# Substitutions in a minibinder against an ABM domain-containing protein

The target is an ABM domain-containing protein from Pseudomonadota.

Target sequence: MFLLLAELNAAPSATREVENILKGLVEVARSESGNLAYAVHRQQESATAFVLYELYRDRAACNEHLASTPVQQALKRFEHLLAAPPRIVFCDTVAAAGVG

Starting minibinder: MSRLEELKRELEEAKEALDREFDFVIRGPKNASGVSLAEAIQRYFDALFATREAEREERERAA

Predicted starting complex, target first:
């Protein structure tokens, strides 16, 4: 499996808009057969920081999601809504339980 | 070339690289041999925010 883990830091005035965009991306992922899990979290220590947990069958499935029109549109909006560049980490899964 | 001009050049190059990665994923072979699209996204946003920070610093220095 292939993990994309991302931290997004919204500008304070844009936190609700970033959250709404991310909720829309969760719905897009529901229709993607290569996506195994897509979860959007708020960091408990920060009102403006989000953590995205995106698990895919493989790198190709992750790339297909990232290249999709909804994601390209979200990235363009994020240019003006984020307070800092996203931090993106991608990993090969070593072991997993409860993911499906 | 000034620091700001260097950052703008990097931003332009990062955008061009990102566009190539989008094209590769959309029109290229479906395999793991390509440069990670996520890495190109990260590079672009890093360059974008670095350029904006340099521009803000120039405005604050002039104020």
């Amino acid at each position: 499996m292939f993990l994309l883990l991302a931290e997004l830091n919204a500008a304070p005035s844009a936190t609700r808009e970033v959250e709404n965009i991310l909720k829309g991306l969760v719905e897009v992922a529901r229709s993607e057969s290569g996506n195994l899990a897509y979860a959007v979290h708020r960091q408990q220590e920060s009102a403006t920081a989000f953590v995205l947990y995106e698990l895919y069958r493989d790198r190709a499935a992750c790339n297909e999601h990232l290249a999709s029109t909804p994601v390209q549109q979200a990235l363009k909006r994020f240019e003006h809504l984020l307070a800092a560049p996203p931090r993106i980490v991608f990993c090969d899964t070593v072991a997993a339980a409860g993911v499906g | 070339m000034s620091r700001l001009e260097e950052l703008k050049r990097e931003l332009e190059e990062a955008k061009e690289a990102l566009d190539r990665e989008f094209d590769f994923v959309i029109r290229g072979p479906k395999n793991a041999s390509g440069v990670s699209l996520a890495e190109a996204i990260q590079r672009y946003f890093d360059a974008l925010f670095a350029t904006r920070e340099a521009e803000r610093e120039e405005r604050e220095r002039a104020a």

All structures and outcomes described here are computed, and none comes from an experiment.

## 1. Phe49→Gln/Arg52→Leu

This pair of substitutions in the binder's second helix is predicted to weaken binding greatly, so the starting sequence remains the working design. Phe49 rests on a target loop formed by Leu82, Ala83, Ala84 and Pro85, whereas Gln49 reaches only Ala84 and Pro85. Arg52 hydrogen-bonds to the target's His80 and the backbone of Glu79, which a leucine side chain cannot do. Binder Ile41 also loses contact with target Leu75. Reduced nonpolar packing and lost hydrogen bonds may both contribute.

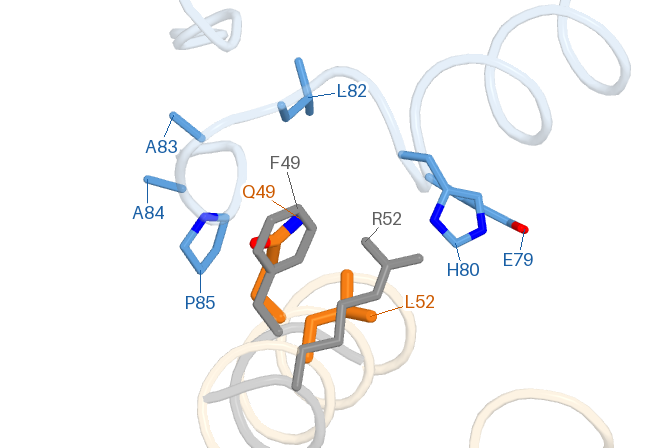
Phe49→Gln/Arg52→Leu beside target Glu79, His80 and Leu82 to Pro85, with old side chains in gray, new ones in orange and target residues in blue. Only one of the repeated predictions is pictured each time, with dashes for its possible hydrogen bonds; the text counts only contacts that most of the models share.

## 2. Arg9→Ala/Lys30→Gly/Ala32→Glu

Predicted binding is essentially unchanged, and the substitutions are not kept. Position 9, in the binder's first helix, and position 32, in its loop, make no stable contact before or after. Gly30 gives up only the loop lysine's marginal contact with target Glu64, so little interface is at stake.

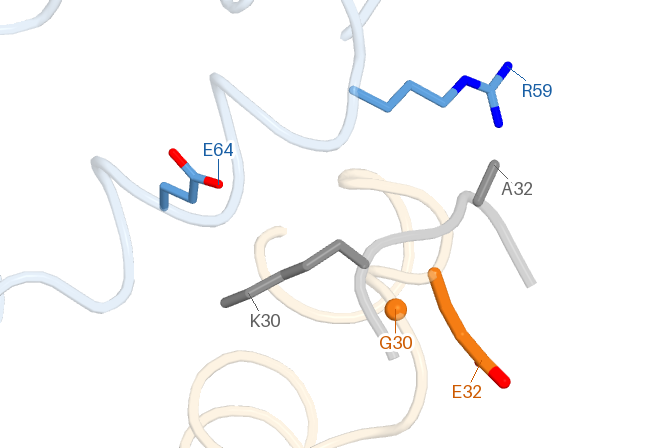
Ala32→Glu and Lys30→Gly, shown with target Arg59 and Glu64.

## 3. Leu37→Asn/Phe49→Leu

This candidate is predicted to weaken binding sharply and is set aside. In the working design, Leu37 of the second helix sits against the target's helical Leu66 and Ala67, while Phe49 covers the Leu82 to Pro85 loop. Asparagine brings a polar amide to a nonpolar patch, and leucine offers less surface than phenylalanine. Either could be costly, but the candidate has no reliable bound structure in which to check.

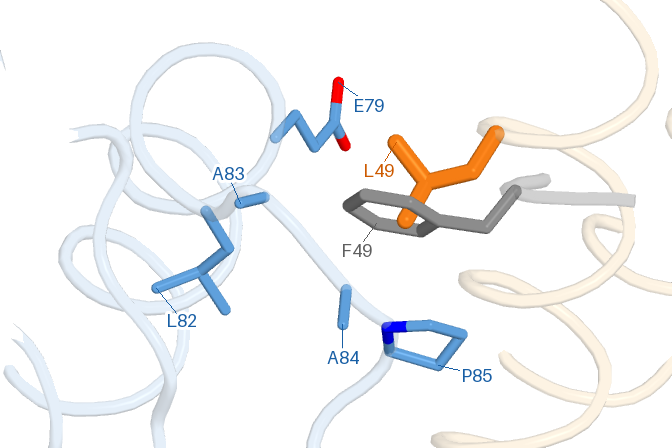
Phe49→Leu, shown with target Glu79 and Leu82 to Pro85.

## 4. Ala32→Val/Gln42→His

Together these substitutions are predicted to weaken binding, and the working design stands. Binder position 32 stays clear of the target with either side chain. Gln42, in the second helix, hydrogen-bonds to the backbone of target Pro86 and Ile88, where a loop leads into a strand. His42 only grazes Pro86, Arg87 and Ile88. A rigid imidazole may be unable to place its donors as the flexible glutamine amide does, although this substitution is not tested alone.

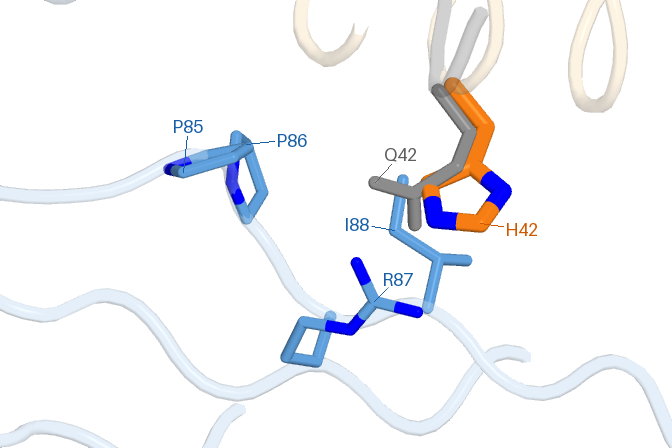
Gln42→His, shown with target Pro85, Pro86, Arg87 and Ile88.

## 5. Phe45→Trp/Leu48→Phe/Phe49→Arg

These changes to the second helix are predicted to weaken binding severely and are dropped. Binder Phe45 normally lies among target Leu75, Phe78, Glu79, Pro85 and Pro86, with binder Leu48 against Glu79. The candidate enlarges both side chains and puts a charge where Phe49 meets the nonpolar target loop. Crowding and the cost of burying a charge are plausible explanations, though the placement on the target is too uncertain to confirm either.

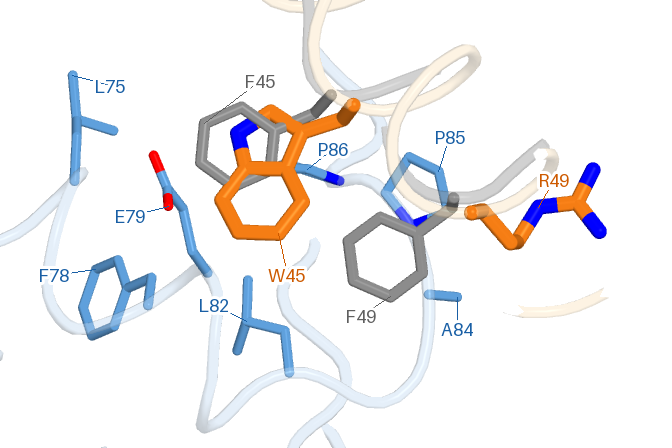
Phe45→Trp and Phe49→Arg among target Leu75, Phe78, Glu79, Leu82, Ala84, Pro85 and Pro86.

## 6. Phe45→Lys/Phe49→Ile

Replacing both phenylalanines is predicted to weaken binding greatly, and the candidate is not adopted. No dependable bound arrangement emerges. The original rings, a helical turn apart, cover a largely hydrophobic target surface running from Leu75 to Pro86. A charged lysine and a smaller, branched isoleucine probably match it poorly.

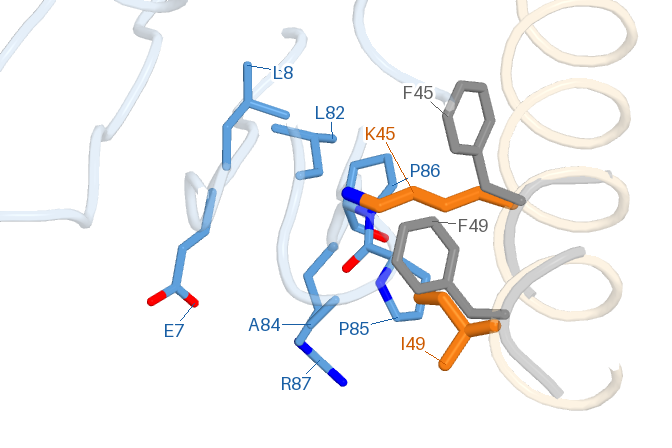
Phe45→Lys/Phe49→Ile laid onto the working design's pose, with target residues including Leu82, Ala84, Pro85, Pro86 and Arg87.

## 7. Phe22→Leu/Arg52→Lys

This pair leaves predicted binding about the same and is not carried forward. In the binder's first helix, Leu22 contacts target Ala67 and Gln72 just as Phe22 does, suggesting that an aromatic ring is unnecessary there. Lys52 keeps the hydrogen bond to the target's Glu79 backbone but loses the one to His80, which appears dispensable in this setting.

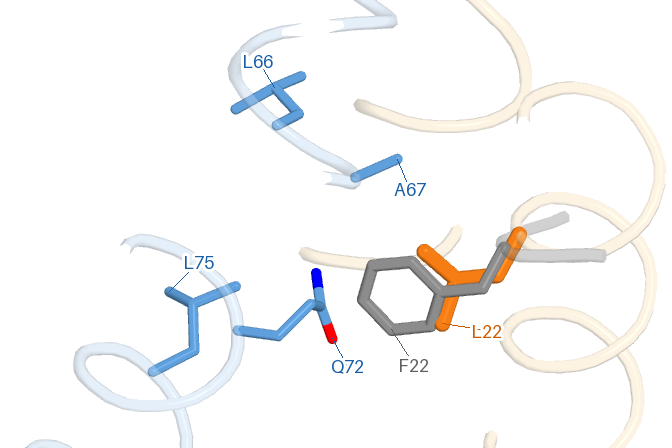
Phe22→Leu, shown with target Leu66, Ala67, Gln72 and Leu75.

## 8. Phe49→Val/Arg52→Glu

The candidate is predicted to weaken binding by a wide margin, so the working design stays. Valine is much smaller than the ring that spans target Leu82 to Pro85. Glutamate cannot replace Arg52 as a hydrogen-bond donor, and it brings negative charge toward target Glu79. These explanations rest on the old contacts, because the new complex cannot be modelled with confidence.

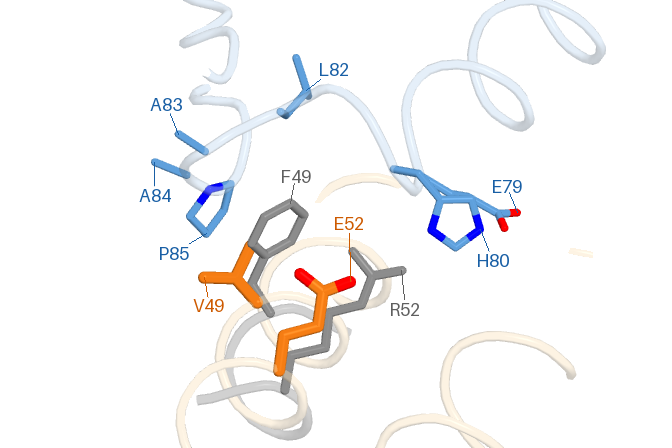
Phe49→Val/Arg52→Glu, shown with target Glu79, His80 and Leu82 to Pro85.

## 9. Glu39→Asp/Asp46→Ser/Leu48→Asn

These second-helix substitutions are predicted to weaken binding greatly and are discarded. Asp39 loses the glutamate's faint contact with target Phe90, and Ser46, like Asp46, only brushes target Pro85. Asn48 retains little of the leucine's packing against target Glu79, and binder Leu37 loses contact with target Ala67. The contact changes are modest for so large an effect. All three new residues favor helices less than glutamate or leucine does, so a less stable helix may contribute.

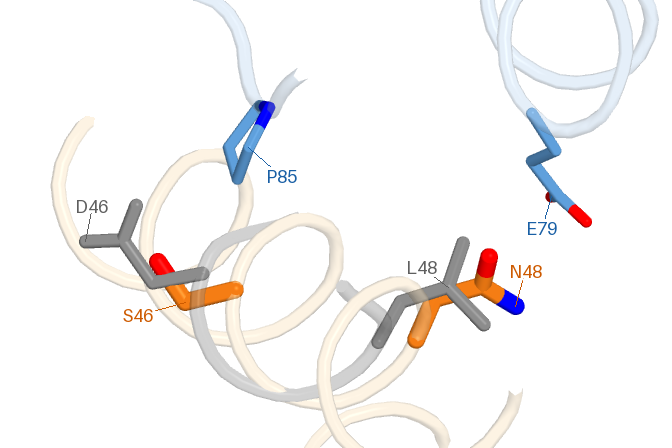
Leu48→Asn and Asp46→Ser, shown with target Glu79 and Pro85.

## 10. Phe22→Leu/Phe49→Ile

This combination is predicted to weaken binding sharply and is not kept. Of the target loop that Phe49 covers, Ile49 contacts only Ala84. Leu22 keeps target Gln72 but loses Ala67. New contacts, from the binder's Ala32 backbone to target Asn63 and from binder Phe45 to target Leu82, do not compensate. Since Leu22 is tolerated in candidate 7, lost coverage of the loop is the likelier explanation, though position 49 is not changed alone.

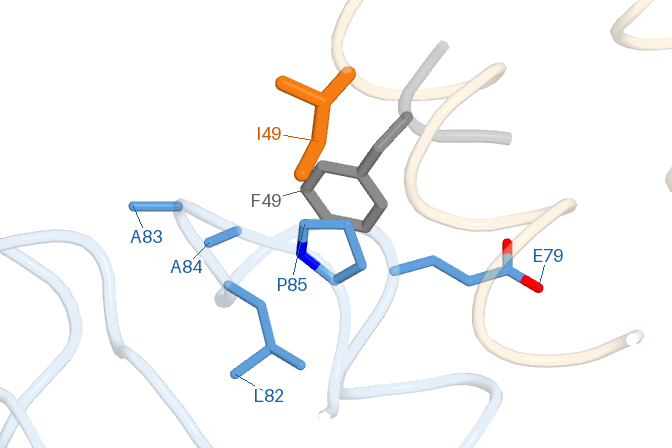
Phe49→Ile, shown with target Glu79 and Leu82 to Pro85.

## 11. Phe45→Trp/Asp46→Glu/Leu48→Glu

Here too the substitutions are predicted to weaken binding greatly, leaving the working design in place. Trp45 still lies against target Leu75, Phe78, Glu79 and Pro86, but exchanges Pro85 for Leu82. Glu46 and Glu48 make no lasting contact, so the light touch on target Pro85 and the leucine's packing on target Glu79 disappear. Binder Arg52 also loses its hydrogen bond to target His80. The bulkier ring may shift the helix, and Glu48 may be repelled by Glu79, but their effects cannot be separated.

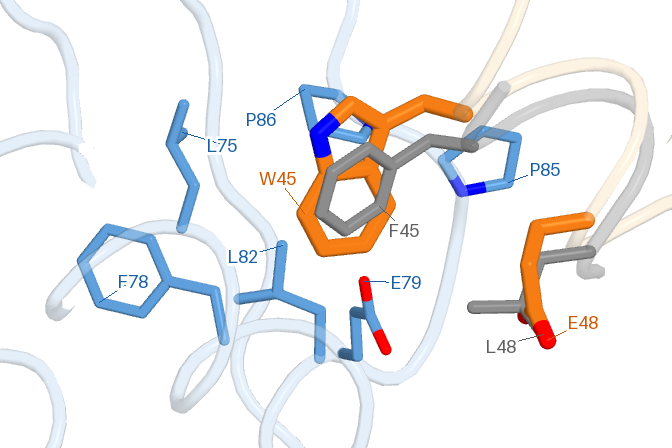
Phe45→Trp and Leu48→Glu among target Leu75, Phe78, Glu79, Leu82, Pro85 and Pro86.

## 12. Phe22→Leu/Tyr44→Asp/Arg52→Lys

This candidate is predicted to weaken binding and is set aside. Leu22 and Lys52 make the same contacts as in the neutral candidate 7, so the comparison isolates Tyr44→Asp in the second helix. Tyr44 both lies against target Glu79 and hydrogen-bonds to it. Asp44 does neither and places a negative charge close to that glutamate. Lost contact and electrostatic repulsion probably both count.

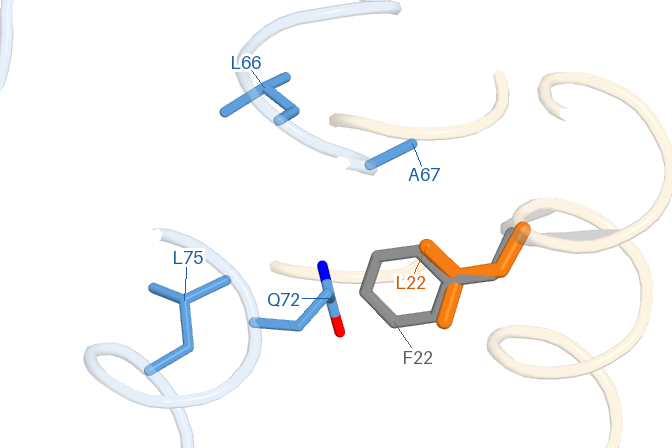
Phe22→Leu beside target Leu66, Ala67, Gln72 and Leu75.

## 13. Lys30→Ile/Phe45→Leu/Phe49→Tyr

The three substitutions are predicted to weaken binding severely, and none is retained. The candidate has no trustworthy position on the target. Binder Lys30 hardly engages target Glu64, which makes the phenylalanine replacements more likely causes. Leu45 may underfill the site between target Phe78 and Pro86, while Tyr49 adds a hydroxyl that the nonpolar target loop may not accommodate.

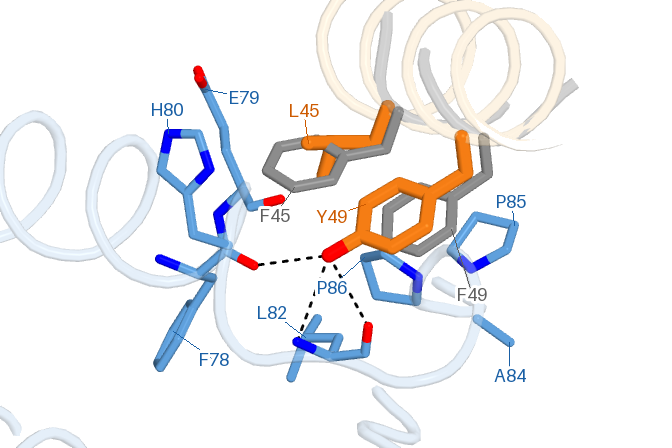
Phe49→Tyr and Phe45→Leu with target Phe78, Glu79, His80, Leu82, Ala84, Pro85 and Pro86.

## 14. Phe22→Thr/Lys30→His/Ala32→Glu

Predicted binding shows no clear change, and the working design stays as it is. Thr22 keeps contact with target Ala67 but no longer reaches Gln72. In the binder's loop, His30 skims target Glu64 as lysine does, and Glu32 makes no stable contact. Position 22 thus appears to tolerate even a small polar side chain.

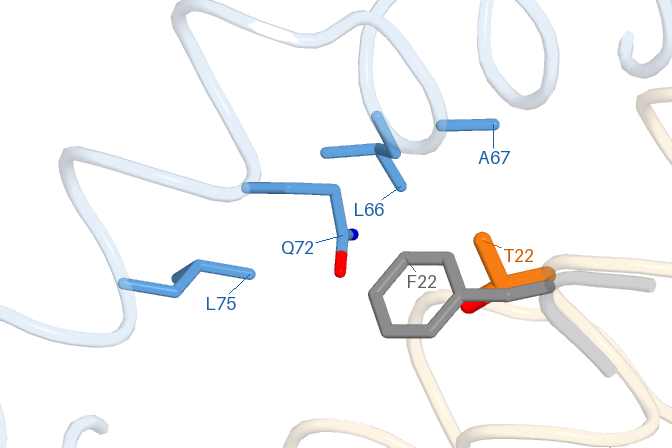
Phe22→Thr, shown with target Leu66, Ala67, Gln72 and Leu75.

## 15. Phe22→Leu/Ala32→Leu/Ser36→Phe

This candidate is predicted to strengthen binding and becomes the working design. Leu22 preserves the contacts with target Ala67 and Gln72, while two binder loop positions that had no stable contact now engage a target helix. Leu32 lies against Ala60 and Glu64, and its backbone hydrogen-bonds to Asn63. Phe36 rests on target Arg59, whose long, flat-tipped side chain suits an aromatic partner.

The binder's Val35 backbone also gains a hydrogen bond to target Asn63, and binder Glu39 forms a salt bridge with Arg59. The larger hydrophobic side chains may seat the loop against this helix and so extend the interface, although no single substitution can be credited.

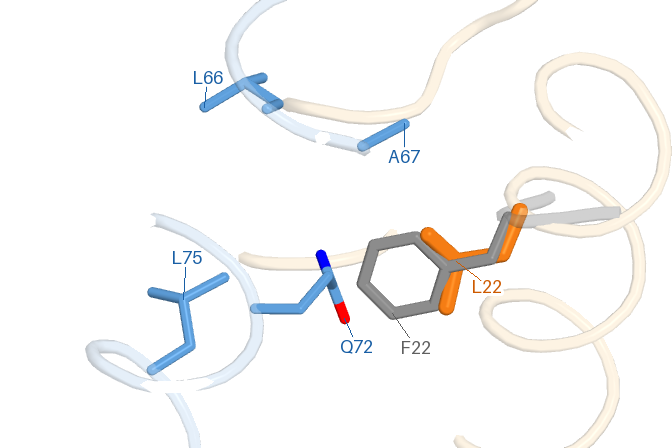
Phe22→Leu with nearby target Leu66, Ala67, Gln72 and Leu75.

## 16. Arg9→Ala/Ala38→Gly

Added to the new working design, this pair is predicted to strengthen binding further, and both substitutions are kept. Binder position 9 makes no stable contact as either residue. Ala38, in the second helix, packs against target Phe90, whereas Gly38 only lightly touches Asn63, Leu66, Ile88 and Phe90. The contacts do not explain the gain. Removing the methyl group might let the helix settle closer, but a contribution from Ala9 cannot be excluded.

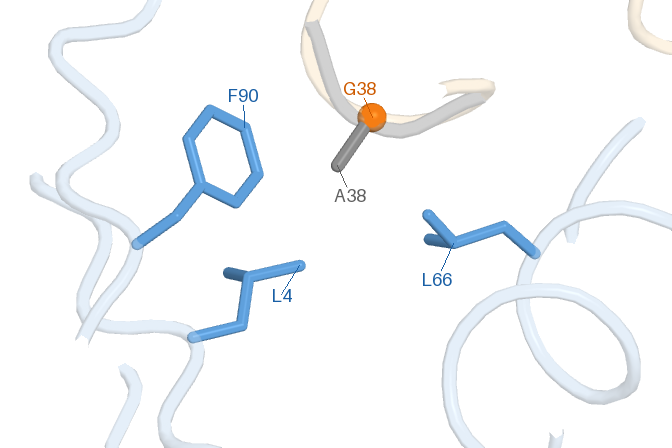
Ala38→Gly, shown with target Leu4, Leu66 and Phe90.

## Final design and target preferences

Candidate 16 is the best design overall. It carries Arg9→Ala/Phe22→Leu/Ala32→Leu/Ser36→Phe/Ala38→Gly, has a confidently modelled interface and is predicted to bind more strongly than the starting design.

Final sequence: MSRLEELKAELEEAKEALDRELDFVIRGPKNLSGVFLGEAIQRYFDALFATREAEREERERAA

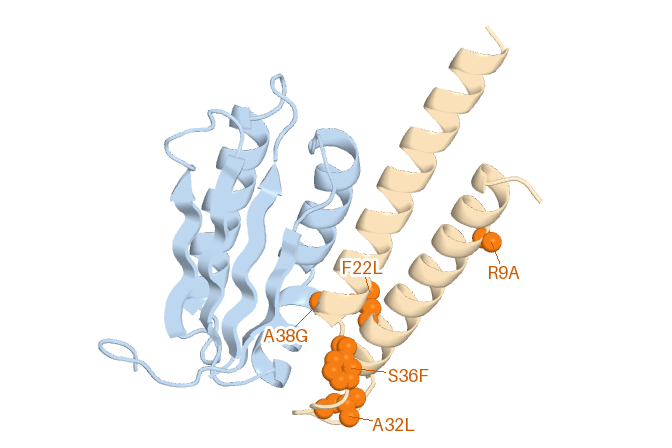
The final complex, with the target in pale blue, the binder in pale orange and the side chains that differ from the start as orange spheres.

The predictions favor a hydrophobic face on the binder's second helix. Leu37 and Ile41 cover target Leu66, Ala67 and Leu75, Phe45 sits among Leu75, Phe78, Glu79 and Pro86, and Phe49 covers the Leu82 to Pro85 loop. Every candidate that replaces either phenylalanine is predicted to bind far more weakly, although each carries other substitutions too.

Around this core, the predictions favor a glutamine at binder position 42 to hydrogen-bond with the target's Ile88 backbone. Target Glu79 is well served by the binder's Tyr44, Leu48 and a basic hydrogen-bond donor at position 52. The favored binder loop extends the interface, with Phe36 and nearby Glu39 on target Arg59, the Val35 backbone on target Asn63 and Asn31 on target Ala60. Leu32 is retained, but its contacts do not persist in the final model. Glycine suits binder position 38 in this design, while positions 9, 22 and 30 appear permissive.

The predictions argue against acidic side chains near target Glu79, polar replacements for binder Leu37 or Leu48, and exchanging Phe45 or Phe49 for smaller, charged or even other aromatic residues.